# Designing a minibinder against 3-oxoacyl-reductase

How can a small protein grip a surface that combines an exposed strand edge, greasy helical patches and scattered charges? The strand offers backbone hydrogen bonds, the patches call for nonpolar side chains of matching shape, and any polar group buried along the way needs a partner to replace water. Here the surface belongs to 3-oxoacyl-reductase from the Pseudomonas syringae group, and the binder has 64 residues.

Target sequence: MGGVFPTPESPIYCASKFGLRGAMLSIGLDLAEKGIKVGSILPTATDTQMLRKEAIEGGNALQFIAPPQSPDDVARQVLLMLDKPCLERTPKPSESLASSLAMLFPNLLPRTTRLLQKRGEKGMKKYIESLGERGLAHRVEGIWRLK

Starting binder: QQVHIFVHGSPEDSDIQVNVIIKKDPNEPKASKKQRERVLKTAIKLIKQHDEIRLKLRELRKLQ

Computed backbone of the complex, before any changes:
């Protein structure tokens, strides 16, 4: 999910993500007057070895509602931050807006996450198939495994 | 310009956050093409190295 979004499986790590975001915004406001620009890039799911392992092991499907970004996509946001510093950037602003809107209505999160689960599962299946096409995963006895 | 790049994450999930601190030099109006290429390569390298370290930490935590 673009930005910071709660996940049920890691409450302490979830809290650290919200805390880090808040701290970086505060530090950025403090240091702007001193000519030091502080910015955060809050990507959606990024195609890393960790994400590939999570997909194969049947992890959090909600991360796959949209196609994962490449590390190159995230790194290009660092270049944009260099050219036009700002407090926060996301590689896919539409997804960041969606997660922000979901956080406006937290009492609906049980329903919205349940509804989005099916879309996430479709996306995860597509991602795993793409790993196979890229030679990063293969089927063994009907089960996907990383190479 | 001085550019500091940090990658934050956990061995518990695949999320990352990238933080950038830029100390602008008033005498350097824009980054050169070479500096931009170096920043891009460095950011990609840091994301990959962070990912490798995170996987290793996850494996060590399973042993506990």
């Amino acid at each position: 999910m673009g930005g910071v979004f709660p996940t049920p499986e890691s409450p302490i790590y979830c809290a650290s993500k919200f805390g880090l975001r808040g701290a970086m915004l505060s530090i950025g406001l403090d240091l702007a007057e001193k000519g030091i620009k502080v910015g955060s890039i809050l990507p959606t799911a990024t195609d890393t070895q960790m994400l590939r392992k999570e997909a194969i092991e049947g992890g959090n499907a909600l991360q796959f509602i949209a196609p994962p970004q490449s590390p190159d996509d995230v790194a290009r946001q660092v270049l944009l931050m260099l050219d036009k510093p700002c407090l926060e950037r996301t590689p896919k602003p539409s997804e960041s807006l969606a997660s922000s809107l979901a956080m406006l209505f937290p009492n609906l999160l049980p329903r919205t996450t349940r509804l989005l689960q099916k879309r996430g599962e479709k996306g995860m299946k597509k991602y795993i198939e793409s790993l196979g096409e890229r030679g990063l995963a293969h089927r063994v006895e009907g089960i996907w495994r990383l190479k | 310009q001085q550019v500091h790049i940090f990658v934050h994450g956990s061995p518990e999930d695949s999320d990352i956050q990238v933080n950038v601190i830029i100390k602008k030099d008033p005498n350097e109006p824009k980054a050169s093409k070479k500096q931009r290429e170096r920043v891009l390569k460095t950011a990609i390298k840091l994301i990959k190295q962070h990912d490798e370290i995170r996987l290793k930490l996850r494996e060590l935590r399973k042993l506990q």

All structures and changes in binding come from computation, not experiment. Each trial mutates the best design so far, called the parent, which is replaced only when a variant outperforms it.

## Trial 1: S14L/V20I

Problem: What happens when the binder's loop residue Ser14 and strand residue Val20 become bulkier?

Solution: The variant is predicted to bind worse. Leu14 cannot reproduce serine's hydrogen bonds to target Glu54 and Gln63, while Ile20 keeps its backbone pairing with target Gly39 but loses contact with Val78. Either change could be responsible.

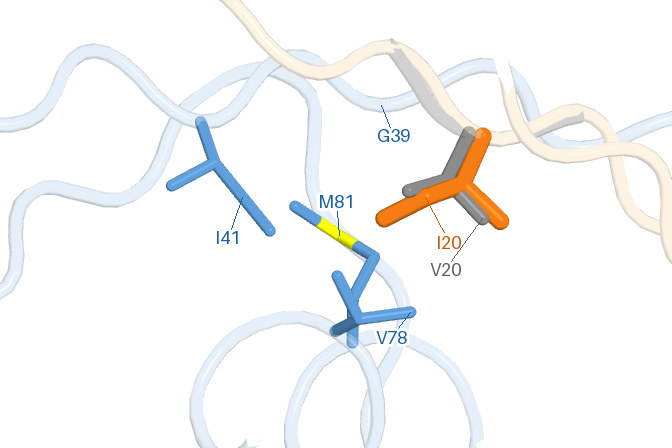
V20I near target Gly39, Val78 and Met81, with the old side chain gray, the new one orange and target residues blue. The close-ups each come from a single predicted structure, whose polar contacts are dashed; only those that persist from model to model count as bonds in the text.

## Trial 2: S10R/R54M

Problem: How does the binder fare with an arginine added to its loop and another removed from its helix?

Solution: The pair is predicted to be tolerated, without gain. Binder position 10 still rests against target Tyr13, and position 54 against target Met50, so the new side chains inherit the old roles.

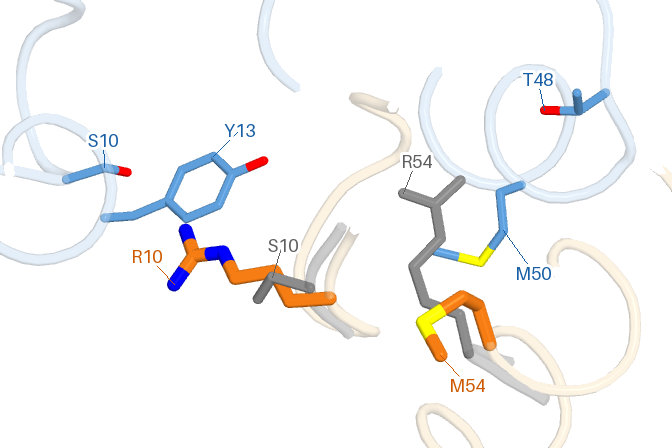
S10R and R54M with target Tyr13 and Met50.

## Trial 3: H8F/Q17K/I47A

Problem: What follows from changing both binder strands and trimming the helix?

Solution: The calculation strongly disfavors this variant and finds no reliable binding mode. In the parent, His8 and Gln17 cover target Leu20, and Ile47 lies against target Pro71 and Val74. Alanine probably leaves a gap, and the new lysine may be repelled by target Lys17 and Arg21.

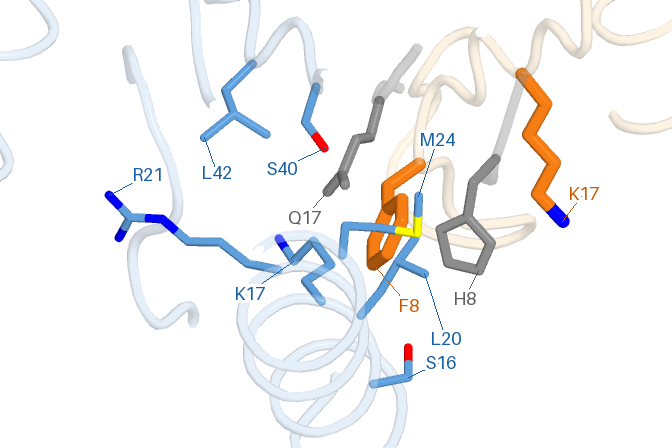
Q17K and H8F laid onto the parent's pose, near target Lys17, Leu20 and Arg21.

## Trial 4: A43K/L55Q

Problem: How do polar replacements suit these two positions on the binder's helix?

Solution: They are predicted to be severely damaging, leaving the complex uncertain. The parent's Ala43 sits against target Ala75 and Val78, where a long, charged lysine seems unlikely to fit. Glutamine also replaces the leucine that covers target Gln49 and Met50.

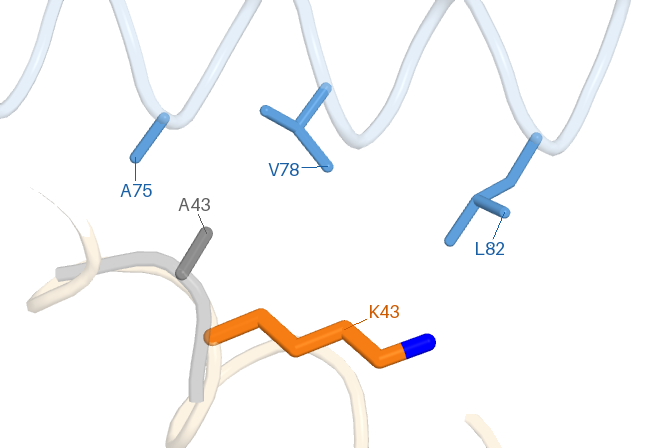
A43K beside target Ala75, Val78 and Leu82.

## Trial 5: A31K/D51N

Problem: What if a binder loop gains a positive charge while the helix loses a negative one?

Solution: A weaker binder is expected. Lys31 only grazes target Leu82, which alanine contacted steadily. Asn51 stays against target Thr48 but loses aspartate's hydrogen bonds to the backbone of target Gln49 and Met50.

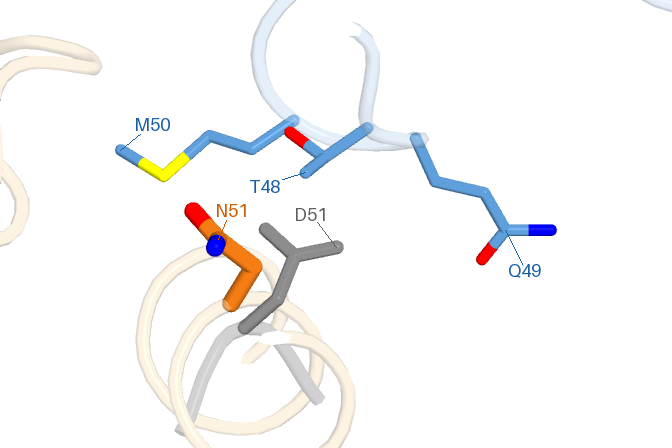
D51N beside target Thr48, Gln49 and Met50.

## Trial 6: A43L/D51M

Problem: How do larger nonpolar side chains fare along the binder's helix?

Solution: The variant underperforms badly in silico. Leu43 still meets target Ala75 and Val78, but binder Ile5 loses Val78, which suggests crowding. Met51 touches target Thr48 and Met50 without aspartate's hydrogen bonds. Extra hydrophobic bulk need not mean a better fit.

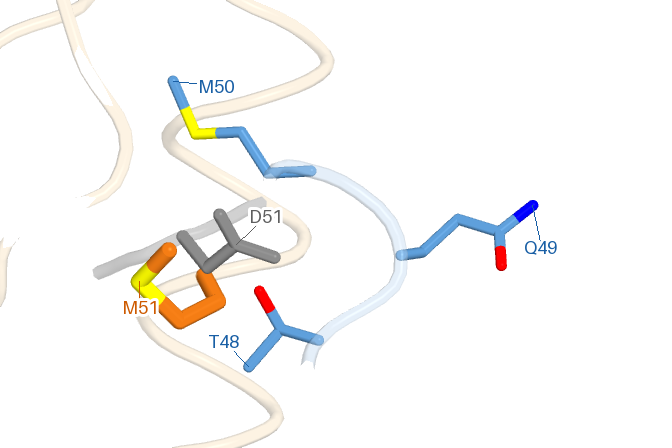
D51M beside target Thr48, Gln49 and Met50.

## Trial 7: Q17R/D51E/R54N

Problem: What comes of lengthening binder residues 17 and 51 while shortening residue 54?

Solution: This combination is predicted to bind worse, although Glu51 preserves the hydrogen bonds to the target backbone. Arg17 leaves target Leu42 and meets the like-charged Arg21, while Asn54 hardly reaches target Met50. Repulsion and lost packing are both plausible causes.

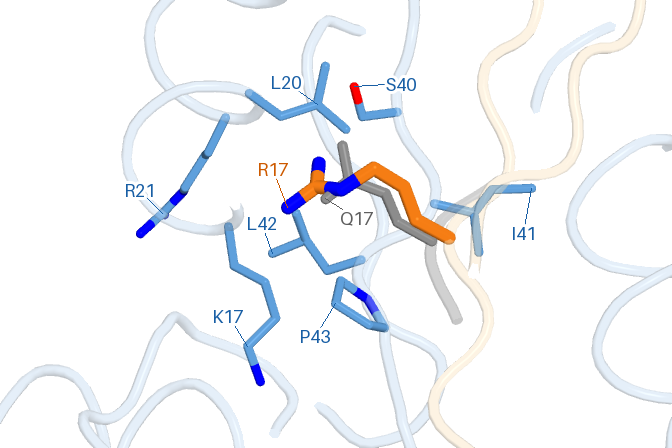
Q17R among target Leu20, Arg21, Leu42 and Pro43.

## Trial 8: I21V/H50N/D51S

Problem: What do smaller side chains do in the binder's second strand and helix?

Solution: The variant outperforms the parent in silico. Ser51 keeps the hydrogen bonds to the backbone of target Gln49 and Met50 and adds one to Thr48. Val21 retains contact with target Val38, and position 50 has no steady partner before or after. A compact, uncharged serine may settle more easily into this site, though its contribution is not isolated. All three mutations carry forward.

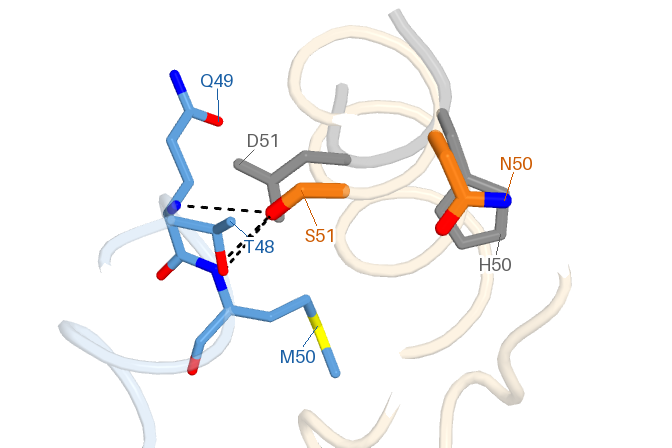
D51S and H50N near target Thr48, Gln49 and Met50.

## Trial 9: E52R/R61K/K62F

Problem: How does the binder respond to altered charges in the later turns of its helix?

Solution: It is expected to be a far weaker binder. The old residues at most brush the target, and the new ones make no steady contact. Elsewhere, binder Ser51 loses its hydrogen bond to target Thr48, but the local contacts do not explain so large a decline.

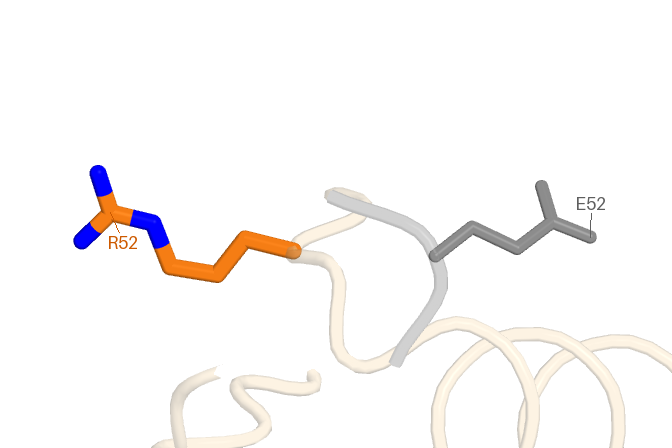
E52R with the old binder laid onto the new pose and no target residue close enough to draw.

## Trial 10: D13H/S14A

Problem: What happens when the binder's loop gives up a carboxylate and a hydroxyl?

Solution: Predicted binding is about unchanged. His13 trades a salt bridge with target Lys17 for a hydrogen bond to target Ser10 and packing on Tyr13. Ala14 loses serine's side-chain hydrogen bonds but keeps its backbone bond to target Glu54 and its contact with Met50 and Leu51.

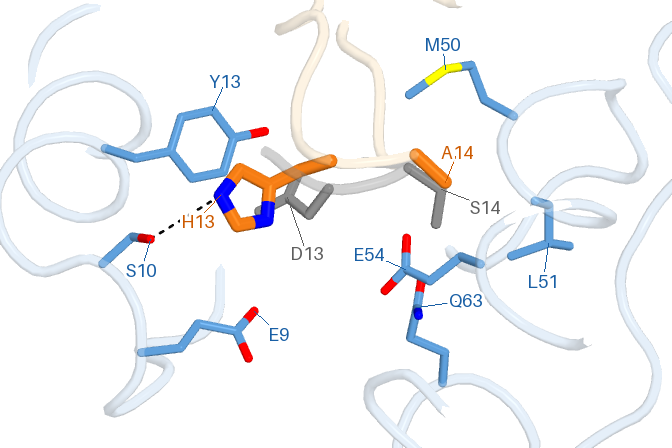
S14A and D13H near target Ser10, Tyr13, Glu54 and Gln63.

## Trial 11: R54M/L57E

Problem: What is the effect of a nonpolar residue at binder helix position 54 and an acidic one at 57?

Solution: The pair is predicted to be advantageous. Met54 lies against target Met50, as arginine did, and binder Arg58 regains contact there. Position 57 has no steady target contact in either form. Methionine suits a nonpolar neighbor, but R54M brought no gain alongside S10R, so the benefit may depend on L57E or the changed parent. Both mutations carry forward.

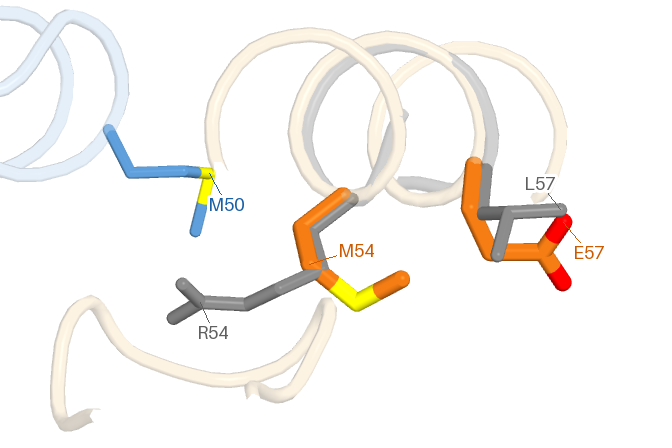
R54M and L57E with target Met50.

## Trial 12: D13H/S14A

Problem: How does this loop pair behave in the updated parent?

Solution: Again the calculation has no preference. His13 turns from target Lys17 to Ser10 and Tyr13, and Ala14 keeps the packing and backbone bond. The lost polar contacts appear dispensable or compensated.

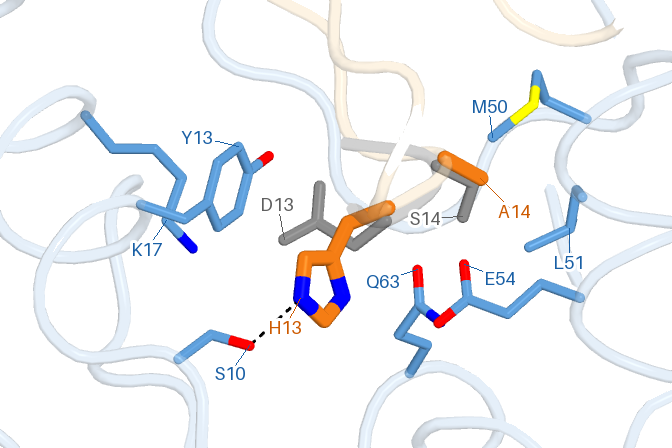
S14A and D13H near target Ser10, Tyr13, Lys17 and Glu54.

## Trial 13: L55P/E59Y

Problem: What do proline and tyrosine do in the binder's helix?

Solution: The variant is predicted to bind much worse, with no dependable placement on the target. Tyrosine removes a negative charge near target Glu57, which might seem helpful. However, proline lacks the backbone NH that a helix needs, and it replaces the leucine covering target Met50 and Lys53.

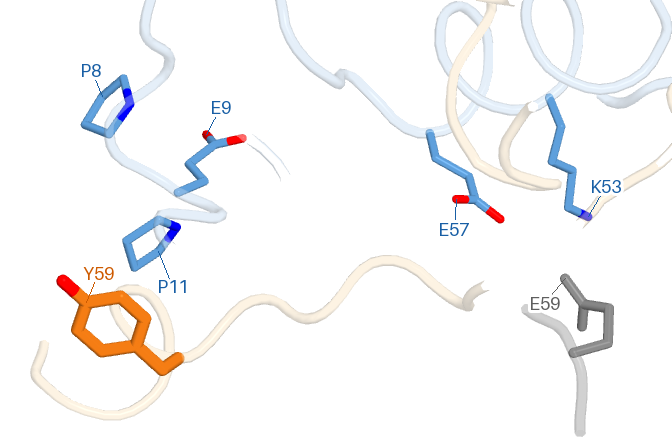
E59Y laid onto the parent's pose, near target Lys53 and Glu57.

## Trial 14: S14A/I53R/K62R

Problem: How does alanine in the binder's loop combine with two arginines in its helix?

Solution: All three together are predicted to be tolerated, with no advantage. Ala14 still nestles against target Met50 and Leu51, position 53 stays clear of the target, and Arg62 preserves lysine's salt bridge with target Glu57.

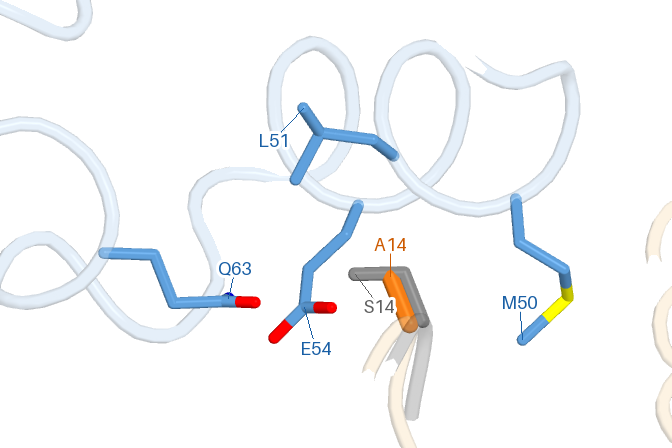
S14A among target Met50, Leu51, Glu54 and Gln63.

## Trial 15: D13H/K62R

Problem: What results when these loop and helix mutations are paired in the binder?

Solution: The variant performs much like the parent in silico. His13 again exchanges target Lys17 for Ser10 and Tyr13. Arg62 keeps the bridge to target Glu57 but also approaches the positive Lys53.

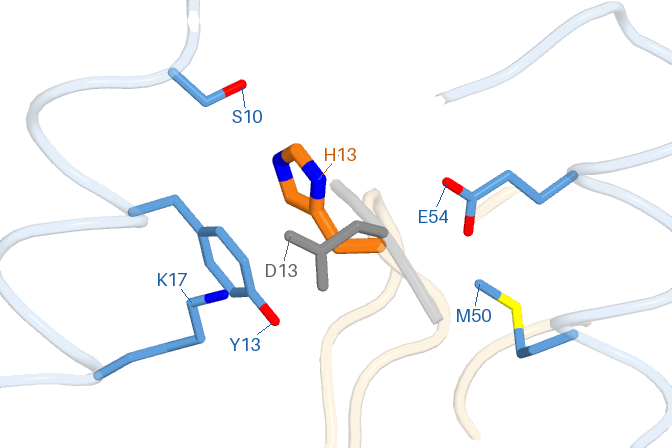
D13H near target Ser10, Tyr13 and Lys17.

## Trial 16: E12V/K24T/E52Q

Problem: What if the binder sheds charges from two loops and its helix?

Solution: No clear change in binding is predicted. Val12 touches target Ser10 and Tyr13 as glutamate did, and Gln52 remains at the fringe of target Gln49. Thr24 gains hydrogen bonds to the backbone of target Gly35, showing that added bonds do not guarantee a predicted gain.

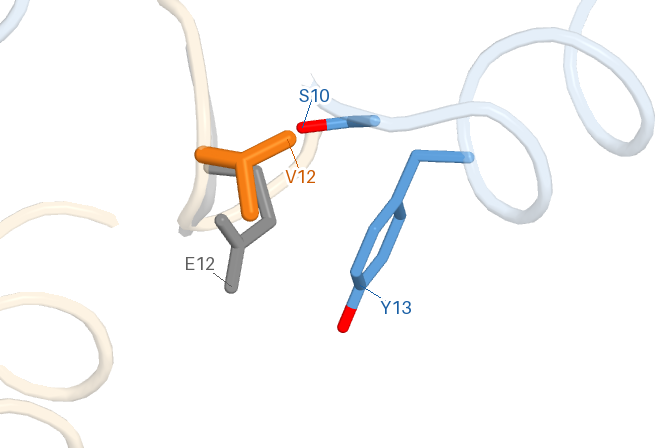
E12V beside target Ser10 and Tyr13.

## Trial 17: Q1Y/V18Q/R36Q

Problem: How does the binder take an N-terminal tyrosine and glutamines in its strand and helix?

Solution: These mutations are heavily disfavored by the calculation, which yields no trustworthy complex. The parent's Val18 pairs with and packs against target Ile41, so glutamine would probably bury an amide in nonpolar surroundings. R36Q also removes the charge that pairs with target Asp83. Gln1 had little contact to lose.

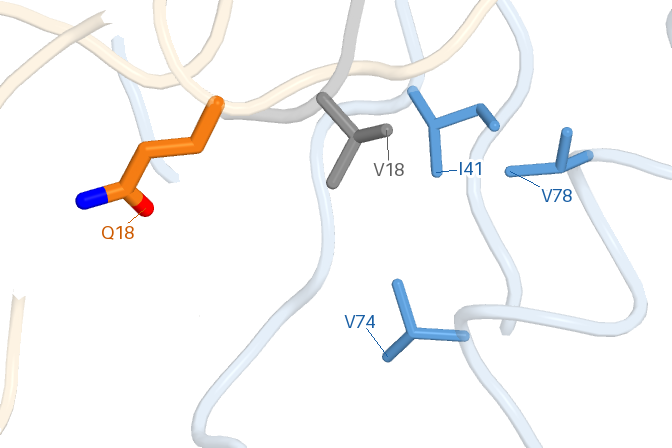
V18Q laid onto the parent's pose, near target Ile41, Val74 and Val78.

## Trial 18: S14P/S51A

Problem: What happens when these serines in the binder's loop and helix lose their hydroxyls?

Solution: The outcome is predicted to be neutral. Pro14 loses serine's hydrogen bonds but fits against target Met50, Leu51, Glu54 and Gln63. Ala51 likewise keeps only packing, on target Thr48 and Met50. Compactness may therefore matter more than hydrogen bonding at both positions.

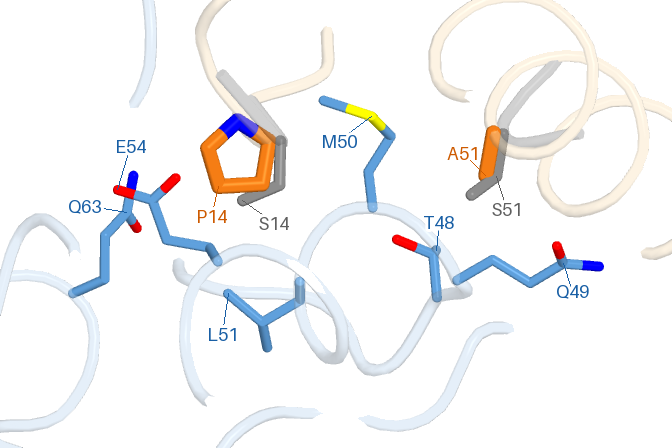
S14P and S51A near target Thr48, Met50, Glu54 and Gln63.

## Trial 19: E12K/N19K/V39G

Problem: What follows from lysines in the binder's loop and strand and a glycine in its helix?

Solution: A much weaker binder is expected, and its position is unresolved. In the parent, Glu12 touches target Ser10 and Tyr13, Asn19 hydrogen-bonds to target Ser40 beside Met24, and Val39 covers target Leu79. Lysine may fit poorly at 19, while glycine removes packing and tends to loosen helices.

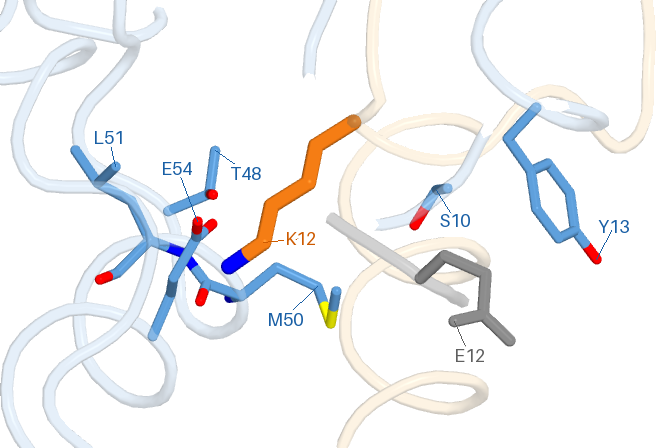
E12K laid onto the parent's pose, near target Ser10 and Tyr13.

## What this target wants from a binder

The best design comes from trial 11 and carries I21V/H50N/D51S/R54M/L57E. It is predicted to bind better than the starting design, with a confidently modelled interface.

Final binder: QQVHIFVHGSPEDSDIQVNVVIKKDPNEPKASKKQRERVLKTAIKLIKQNSEIMLKERELRKLQ

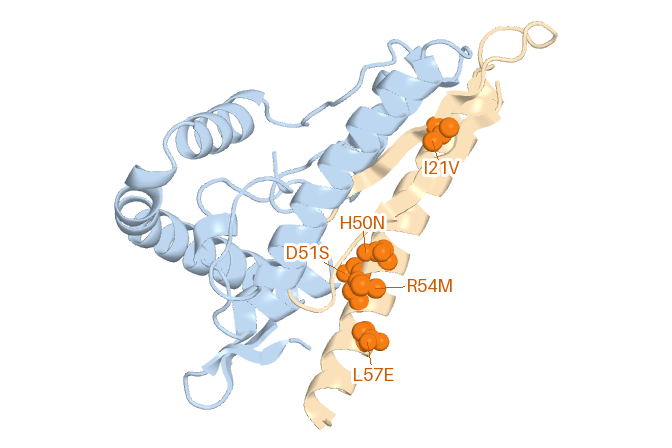
The final complex, with the target pale blue, the binder pale orange and side chains that differ from the start as orange spheres.

The predictions favor a binder strand whose Val18, Val20 and Ile22 pair with the backbone of target Ile41, Gly39 and Lys37 and supply nonpolar packing. Neutral, polar Gln17 and Asn19 lie between and beside them. On the binder's helix, Val39, Leu40, a small Ala43 and Ile47 cover the target surface from Pro71 to Leu79, with Arg36 meeting target Asp83.

Around target Met50, the calculations favor compact residues at binder positions 14 (serine, alanine or proline) and 51 (serine or alanine), backed by nonpolar Met54 and Leu55. Binder loop positions 10, 12 and 13 appear more permissive.

The predictions argue against bulk at binder positions 43 and 51, positive charge at 17 and 19, polar residues at 18 and 55, and proline or glycine within the helix. Because every trial combines mutations, these preferences remain inferences about the individual positions.